User: The target is a transcription regulator AsnC/Lrp ligand binding domain-containing protein from unclassified Nitrososphaerota, possibly just one domain of it.

Target sequence: MPTAFVLIKCEEGEEPRIMRKLAGTDWVREVKPTVGHYDLLTKVASPSVEQLNEVIEEIHGHDKVRSTQVLLKMNEITEAA

Starting antibody Fv, with each chain numbered sequentially: VH: EVQLVESGGGLVQPGGSLRLSCAASGFTSRPYISHWVRQAPGKGLEWLGEILDGYGVTDYADSVKGRFTISADTSKNTAYLQMNSLRAEDTAVYYCARLVFGSGGSSRFYWGQGTLVTVSS VL: DIQMTQSPSSLSASVGDRVTITCRASQDISKYLAWYQQKPGKAPKLLIYSASKLKSGVPSRFSGSGSGTDFTLTISSLQPEDFATYYCQQVWDDPLTFGQGTKVEIK

Predicted starting complex, target first:
């Protein structure tokens, strides 16, 4: 199953709203707070690379997300279910 | 089994203050978001605000900004609603609700049974 | 704030009827809509999330559809236990506003 880890920089104080929106977003598997430059780390895993890229774009397009960085992207051959 | 239990409701005079608690048990996943929702007698549901437990960030509905404060005590697995400058229109059943992250999106939304707050002279 | 308008405010129906409730958002909320059932003296019960996804344990006679601004909850064959008030809620942006509710009553 194609998988990505995405770092998210939010507008200050908006992290709970972004976490809530991510909980309702398809293929978002985990969301954790971070320290440093980025505010959140999320794990995304989807049935296809096309869906994976669409979800990453959806995360980036949230109105209180300032920036995103794809930290790691695993290809389809690393998944087992 | 997961449970949310609200407490601290009761009768209070206009201008008074009251603190509600939402004790959670049986939850194993973190992080989570605690919400407060109220329902006036015979009326619809009104979202009041939220806090990410352990992160300390809050947000509020305009109707209660400046009067209500949401907080959490991670060690007690409990969220709080501090209500100040209470008015008759704040009379309602107050529910806490909790969103827990994981697979399945917002389907992990849990509700307590509510606690009644009556603001009357 | 995003306003949620439900229609109708109330309806009367018989067991076995198909019931349709609509919810309209004042702006595009994508699929970020939930439907709740509430009986008197009880907390709301989640039925549908993400506009169309059925919560585990909810009977399949309940279904949701829509995206953007127009959403529908359908009960395909009304049962005695389905007489309740139904609310939509947008979960797109704070404040997470509810519709005013739709009371479904026995005819």

Advisor: Every structure and every change in binding here comes from a computational model, and none is measured.

User: What does heavy L52R + light Y32F do? Heavy L52 rests on the target's M19, and light Y32 hydrogen-bonds to its E58.

Advisor: Predicted affinity falls sharply, and the model cannot place the mutant reliably. Arginine may put a charge into a hydrophobic contact, while phenylalanine lacks the hydroxyl that reached E58. This pair cannot show which matters more.

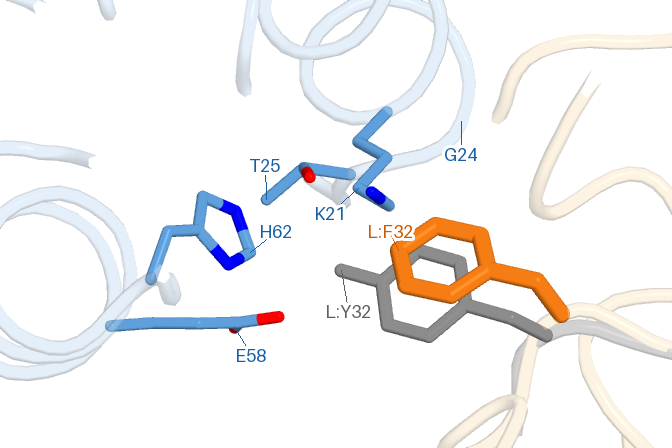
Light Y32F near target K21, G24 and E58, with the old side chain gray, the new one orange and target residues blue. In every panel, a dashed line is a polar contact in that particular model; the text follows the consensus of the predictions, so the two can differ.

User: And heavy I33V + light L96W? Heavy I33 touches target M19 and R20, and light L96 also lies against R20.

Advisor: This is expected to hurt, so the starting design stays. The pose is again uncertain. Valine might leave a gap or tryptophan might crowd R20, but both are guesses.

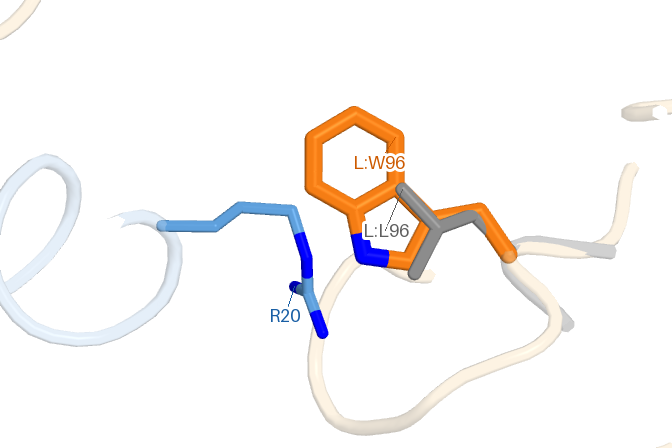
Light L96W beside target R20, overlaid on the earlier design's pose.

User: What about heavy G54E + heavy L99E? G54 has no stable contact, and L99 sits against target R20 and A23.

Advisor: Predicted affinity rises greatly, making this the best design so far. Heavy E99 still lies along R20 and adds a salt bridge to it. Heavy E50 gains a bridge to target R17, and light Y32 trades E58 for the backbone of target K21. Heavy E54 makes no lasting contact, so pairing an acid with R20 is the likelier cause, though the mutations are not separated.

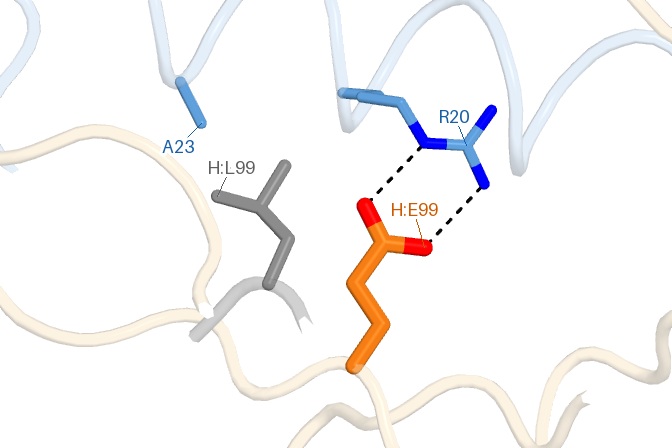
Heavy L99E with target R20 and A23.

User: From there, how does heavy P31V + heavy E99D fare? P31 touches target M19, K32 and P33, and E99 holds that bridge to R20.

Advisor: It scores far below the best design so far, with no dependable pose. Aspartate keeps the charge but is one carbon shorter and may not reach R20. Losing proline could also loosen the CDR-H1 loop.

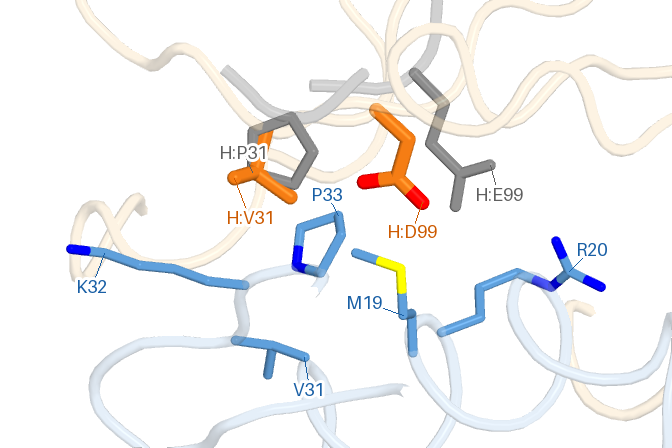
Heavy P31V and E99D with target M19, R20, K32 and P33.

User: Take heavy H35W + heavy E50L. H35 only grazes target R20, while E50 forms salt bridges with R17 and R20.

Advisor: The pair is predicted to be very harmful. Heavy L50 touches target P16, and heavy W35 finds no stable partner. Heavy D59 and light D94 also lose their bridges to R17. Removing an acid while adding a bulky ring beside the two arginines may disturb the whole charged cluster.

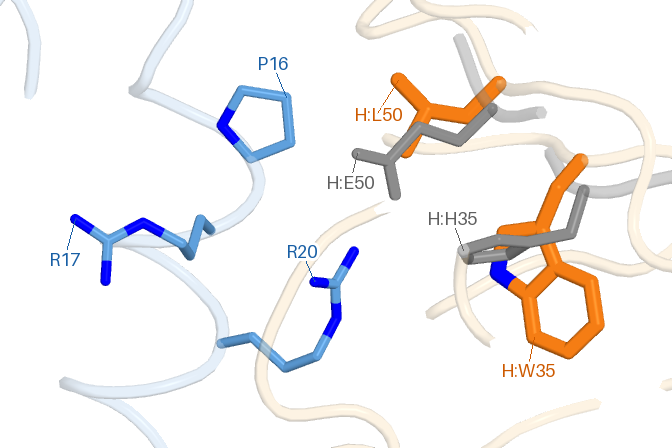
Heavy E50L and H35W with target P16, R17 and R20.

User: What happens with heavy Y55K + heavy S103E? Y55 leans on target P33, and S103 just brushes R29.

Advisor: This is predicted to strengthen binding and becomes the best design so far. Heavy K55 keeps the P33 contact, touches E15, hydrogen-bonds to the T34 backbone and forms a salt bridge with D39. Heavy E54 now meets P33 too. Heavy E103 lands near the target's like-charged E30, so lysine reaching an acidic patch probably explains the gain.

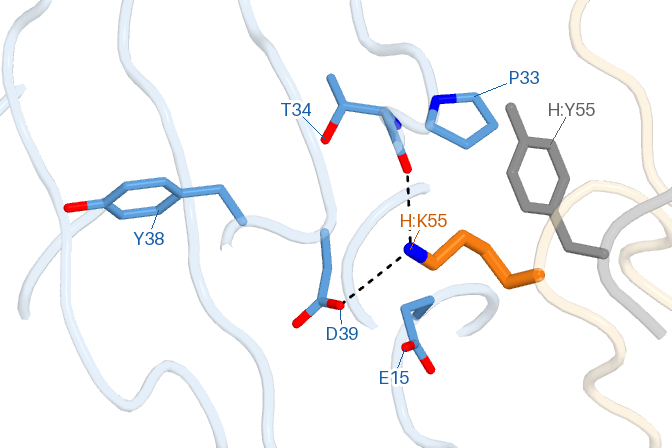
Heavy Y55K with target E15, P33, T34 and D39.

User: How about heavy G104E + light V91W? Heavy G104 makes a backbone-to-backbone hydrogen bond with target R29, and light V91 touches R20.

Advisor: Predicted affinity hardly moves, and neither mutation is kept. Light W91 reaches both R20 and G24, while heavy E104 only skims V28 and R29. Heavy G105 takes over the R29 bond, but heavy S106 loses its backbone bond to A23, so gains and losses may cancel.

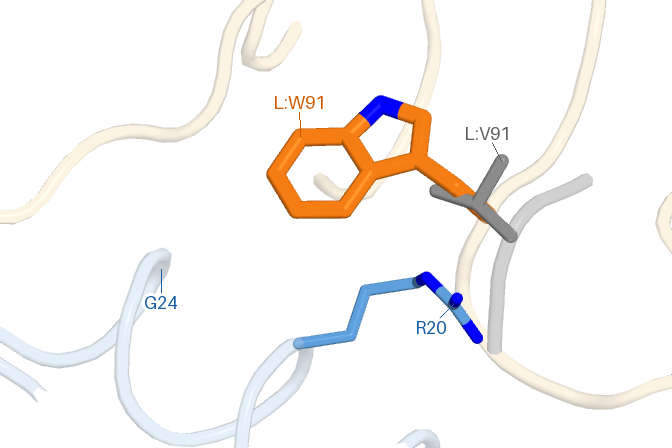
Light V91W with target R20 and G24.

User: And heavy G104W + light Y32T? Heavy G104 has that R29 bond, and light Y32 lies on target K21 and G24, hydrogen-bonding to the K21 backbone.

Advisor: It scores level with the best design so far and is not adopted. Heavy W104 keeps the backbone bond and spreads over target W27, R29 and A45, while light T32 loses steady contact. The new packing may offset the missing tyrosine, or neither may matter much.

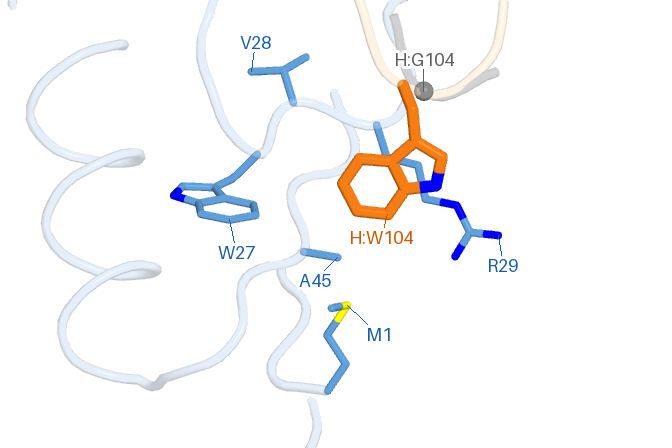
Heavy G104W with target W27, R29 and A45.

User: What of heavy S107L + heavy F109W? Both old residues make only glancing contact with target R20, and S107 with A23 too.

Advisor: They are predicted to be harmless but bring no gain, so neither stays. Heavy L107 settles against A23, heavy W109 has no consistent contact, and the heavy S106 bond to A23 disappears. Extra bulk seems to buy little here.

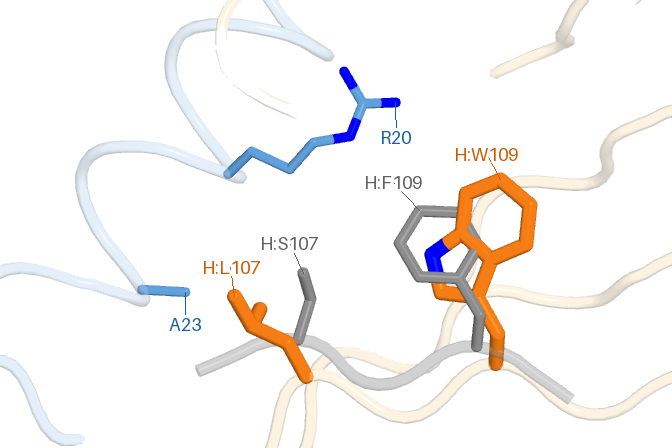
Heavy S107L and F109W with target R20 and A23.

User: Consider heavy F101E + light D94S. Heavy F101 covers target M19, R20 and A23, and light D94 forms salt bridges with R17 and R20.

Advisor: Predicted affinity falls steeply. Heavy E101 leaves that patch and lies against target E30, another acid. Light S94 makes no stable contact, though light D93 picks up R17, and heavy P31 loses its contacts. Stripping an aromatic ring from a largely nonpolar surface is a plausible cause, but the lost bridges could contribute.

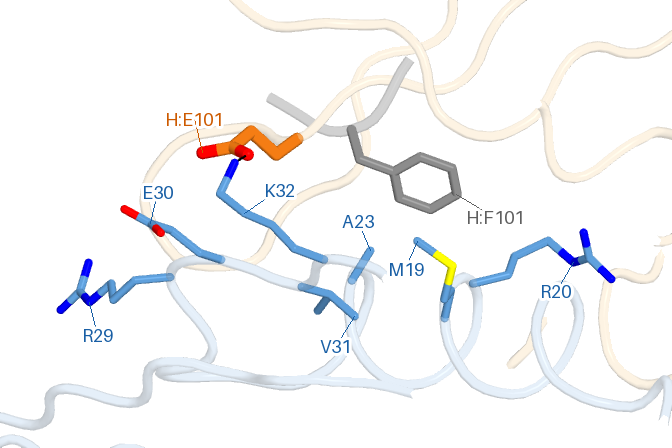
Heavy F101E with target M19, R20, A23 and E30.

User: What does heavy L52Q + light L96M give? Heavy L52 currently touches target E15, P16 and M19, and light L96 touches R20.

Advisor: It is expected to hurt badly. Light M96 still meets R20, but heavy Q52 keeps only P16, and the CDR-H3 backbone bonds to R29 and A23 vanish. As with arginine earlier, a polar side chain at heavy 52 seems a poor match for proline and methionine.

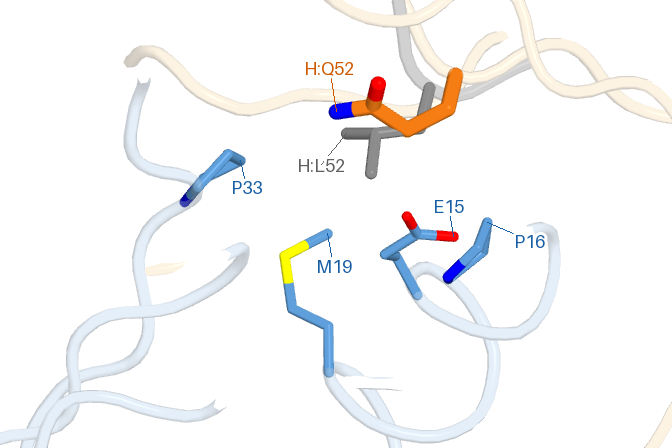
Heavy L52Q with target E15, P16, M19 and P33.

User: And heavy D53P + light D94N? Heavy D53 has no regular target partner, and light D94 bridges to R17 and R20.

Advisor: This mutant scores above the best design so far and replaces it. The contacts do not explain why: heavy P53 has no stable contact, light N94 barely reaches R20, and light D93 gains a bridge to R17 as heavy E50 loses one. Proline may stiffen CDR-H2 in a useful shape. The light D94 bridges look dispensable, which casts more suspicion on heavy F101E in the earlier loss.

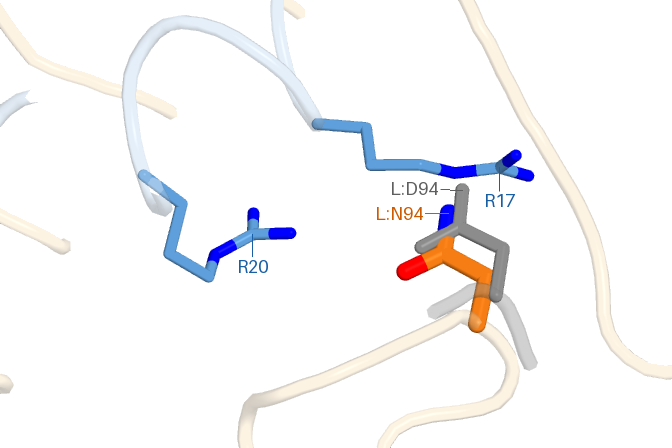
Light D94N with target R17 and R20.

User: How does heavy H35Y + heavy L52H do? H35 is at the fringe of target R20, and L52 now contacts E15, P16, M19 and P33.

Advisor: It is predicted to weaken binding greatly. Heavy Y35 hydrogen-bonds to R20, and heavy H52 keeps all but E15. Despite new light-chain contacts, the heavy E99 bridge to R20 and the heavy K55 bridge to D39 both break. Larger rings at these positions may shift the antibody enough to separate those pairs.

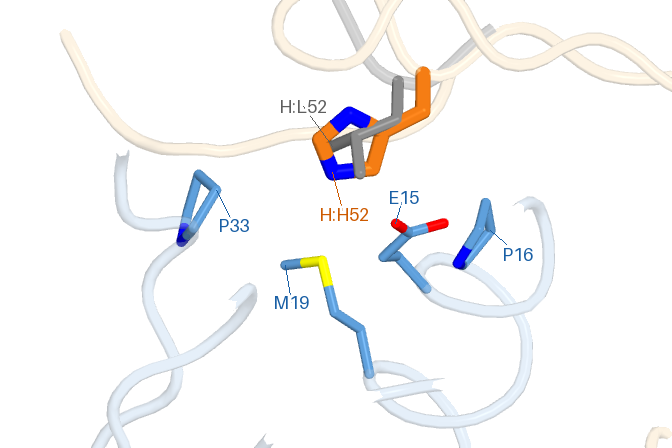
Heavy L52H with target E15, P16, M19 and P33.

User: What about heavy S106P + light Y32F? Heavy S106 bonds to target A23 through its backbone, and light Y32 still lies on K21 and G24, bonded to the K21 backbone.

Advisor: Predicted affinity is essentially unchanged, so the pair is left out. Heavy P106 touches G24, and light F32 keeps its ring on K21 and G24. Both hydrogen bonds appear expendable. That points toward heavy L52R in the first mutant, although light Y32 had a different partner there.

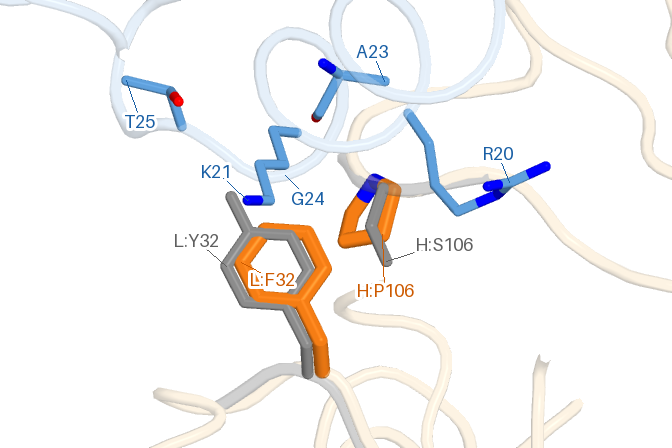
Light Y32F and heavy S106P with target K21, A23 and G24.

User: And heavy E50Y + heavy E54L? E50 has a salt bridge to target R20, and E54 rests on P33.

Advisor: These are predicted to be harmless, with no advantage, and are not carried forward. Heavy Y50 touches P16, and heavy L54 touches P33 and V35. Packing may make up for the lost bridge while heavy E99 remains to pair with R20. Since heavy 50 can do without its acid here, heavy H35W looks more suspect in the earlier loss.

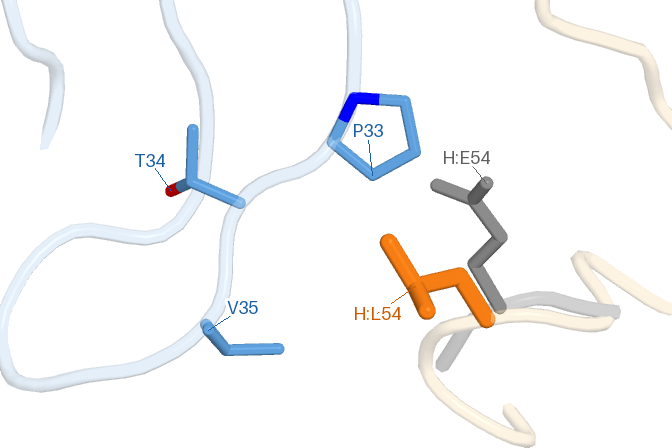
Heavy E54L with target P33, T34 and V35.

User: What follows from heavy K55V + light L96V? Heavy K55 touches target P33, bonds to the T34 backbone and bridges to D39, while light L96 lies against R20.

Advisor: Predicted affinity falls. Heavy V55 retains only P33, and light V96 no longer holds contact with R20. Valine is shorter than either residue and cannot replace lysine's charge, so both mutations may cost something.

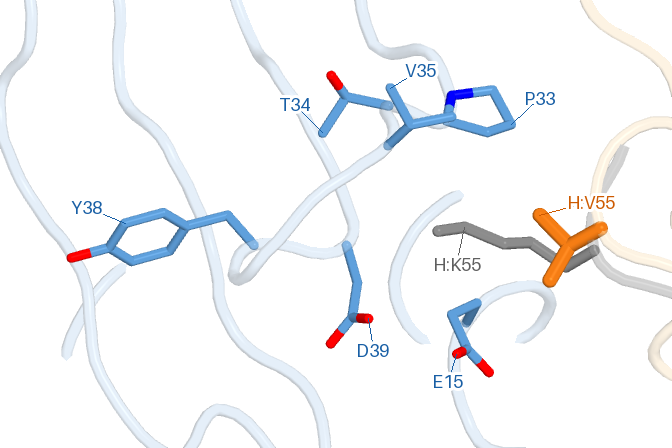
Heavy K55V with target P33, T34 and D39.

User: How does heavy I33M + heavy E54W compare? I33 now touches target P16, and E54 touches P33.

Advisor: It scores below the best design so far. Both new residues keep the same partners, but heavy L52 loses P33. The larger tryptophan may crowd it away, though the contacts offer little explanation.

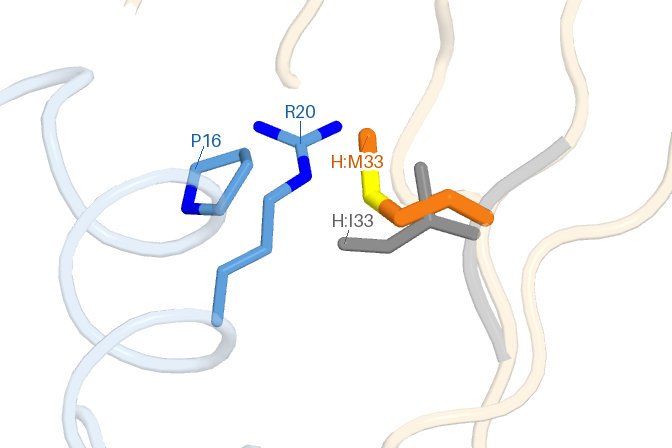
Heavy I33M with target P16 and R20.

User: Which design is best overall, and what does this target want?

Advisor: The best carries heavy D53P + G54E + Y55K + L99E + S103E with light D94N. It scores far above the start, and its predicted interface is confident.

Its sequence: VH: EVQLVESGGGLVQPGGSLRLSCAASGFTSRPYISHWVRQAPGKGLEWLGEILPEKGVTDYADSVKGRFTISADTSKNTAYLQMNSLRAEDTAVYYCAREVFGEGGSSRFYWGQGTLVTVSS VL: DIQMTQSPSSLSASVGDRVTITCRASQDISKYLAWYQQKPGKAPKLLIYSASKLKSGVPSRFSGSGSGTDFTLTISSLQPEDFATYYCQQVWDNPLTFGQGTKVEIK

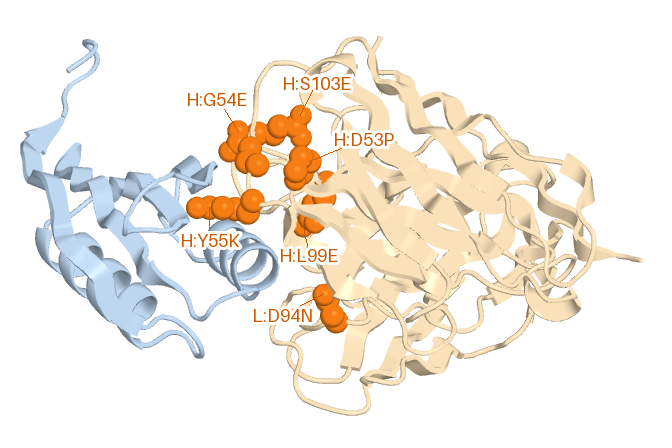
The final complex, with the target pale blue, the binder pale orange and side chains that differ from the start as orange spheres.

The predictions favor two charge pairs: glutamate at heavy 99 for target R20, and lysine at heavy 55 for target D39 and the T34 backbone. They also favor hydrophobic cover, with heavy L52 on P16, M19 and P33, heavy F101 on M19, R20 and A23, and light L96 against R20. Heavy P31 and I33 add packing, light D93 pairs with R17, and heavy P53 may help shape its loop.

Heavy 50, 104, 106, 107 and 109 and light 32 and 91 tolerate some changes without predicted gain. The predictions argue against polar or charged residues at heavy 52, an acid at heavy 101, large rings at heavy 35, shorter side chains at heavy 55 or 99, and replacing light L96. Every mutation comes in a pair, so each of these preferences is an inference.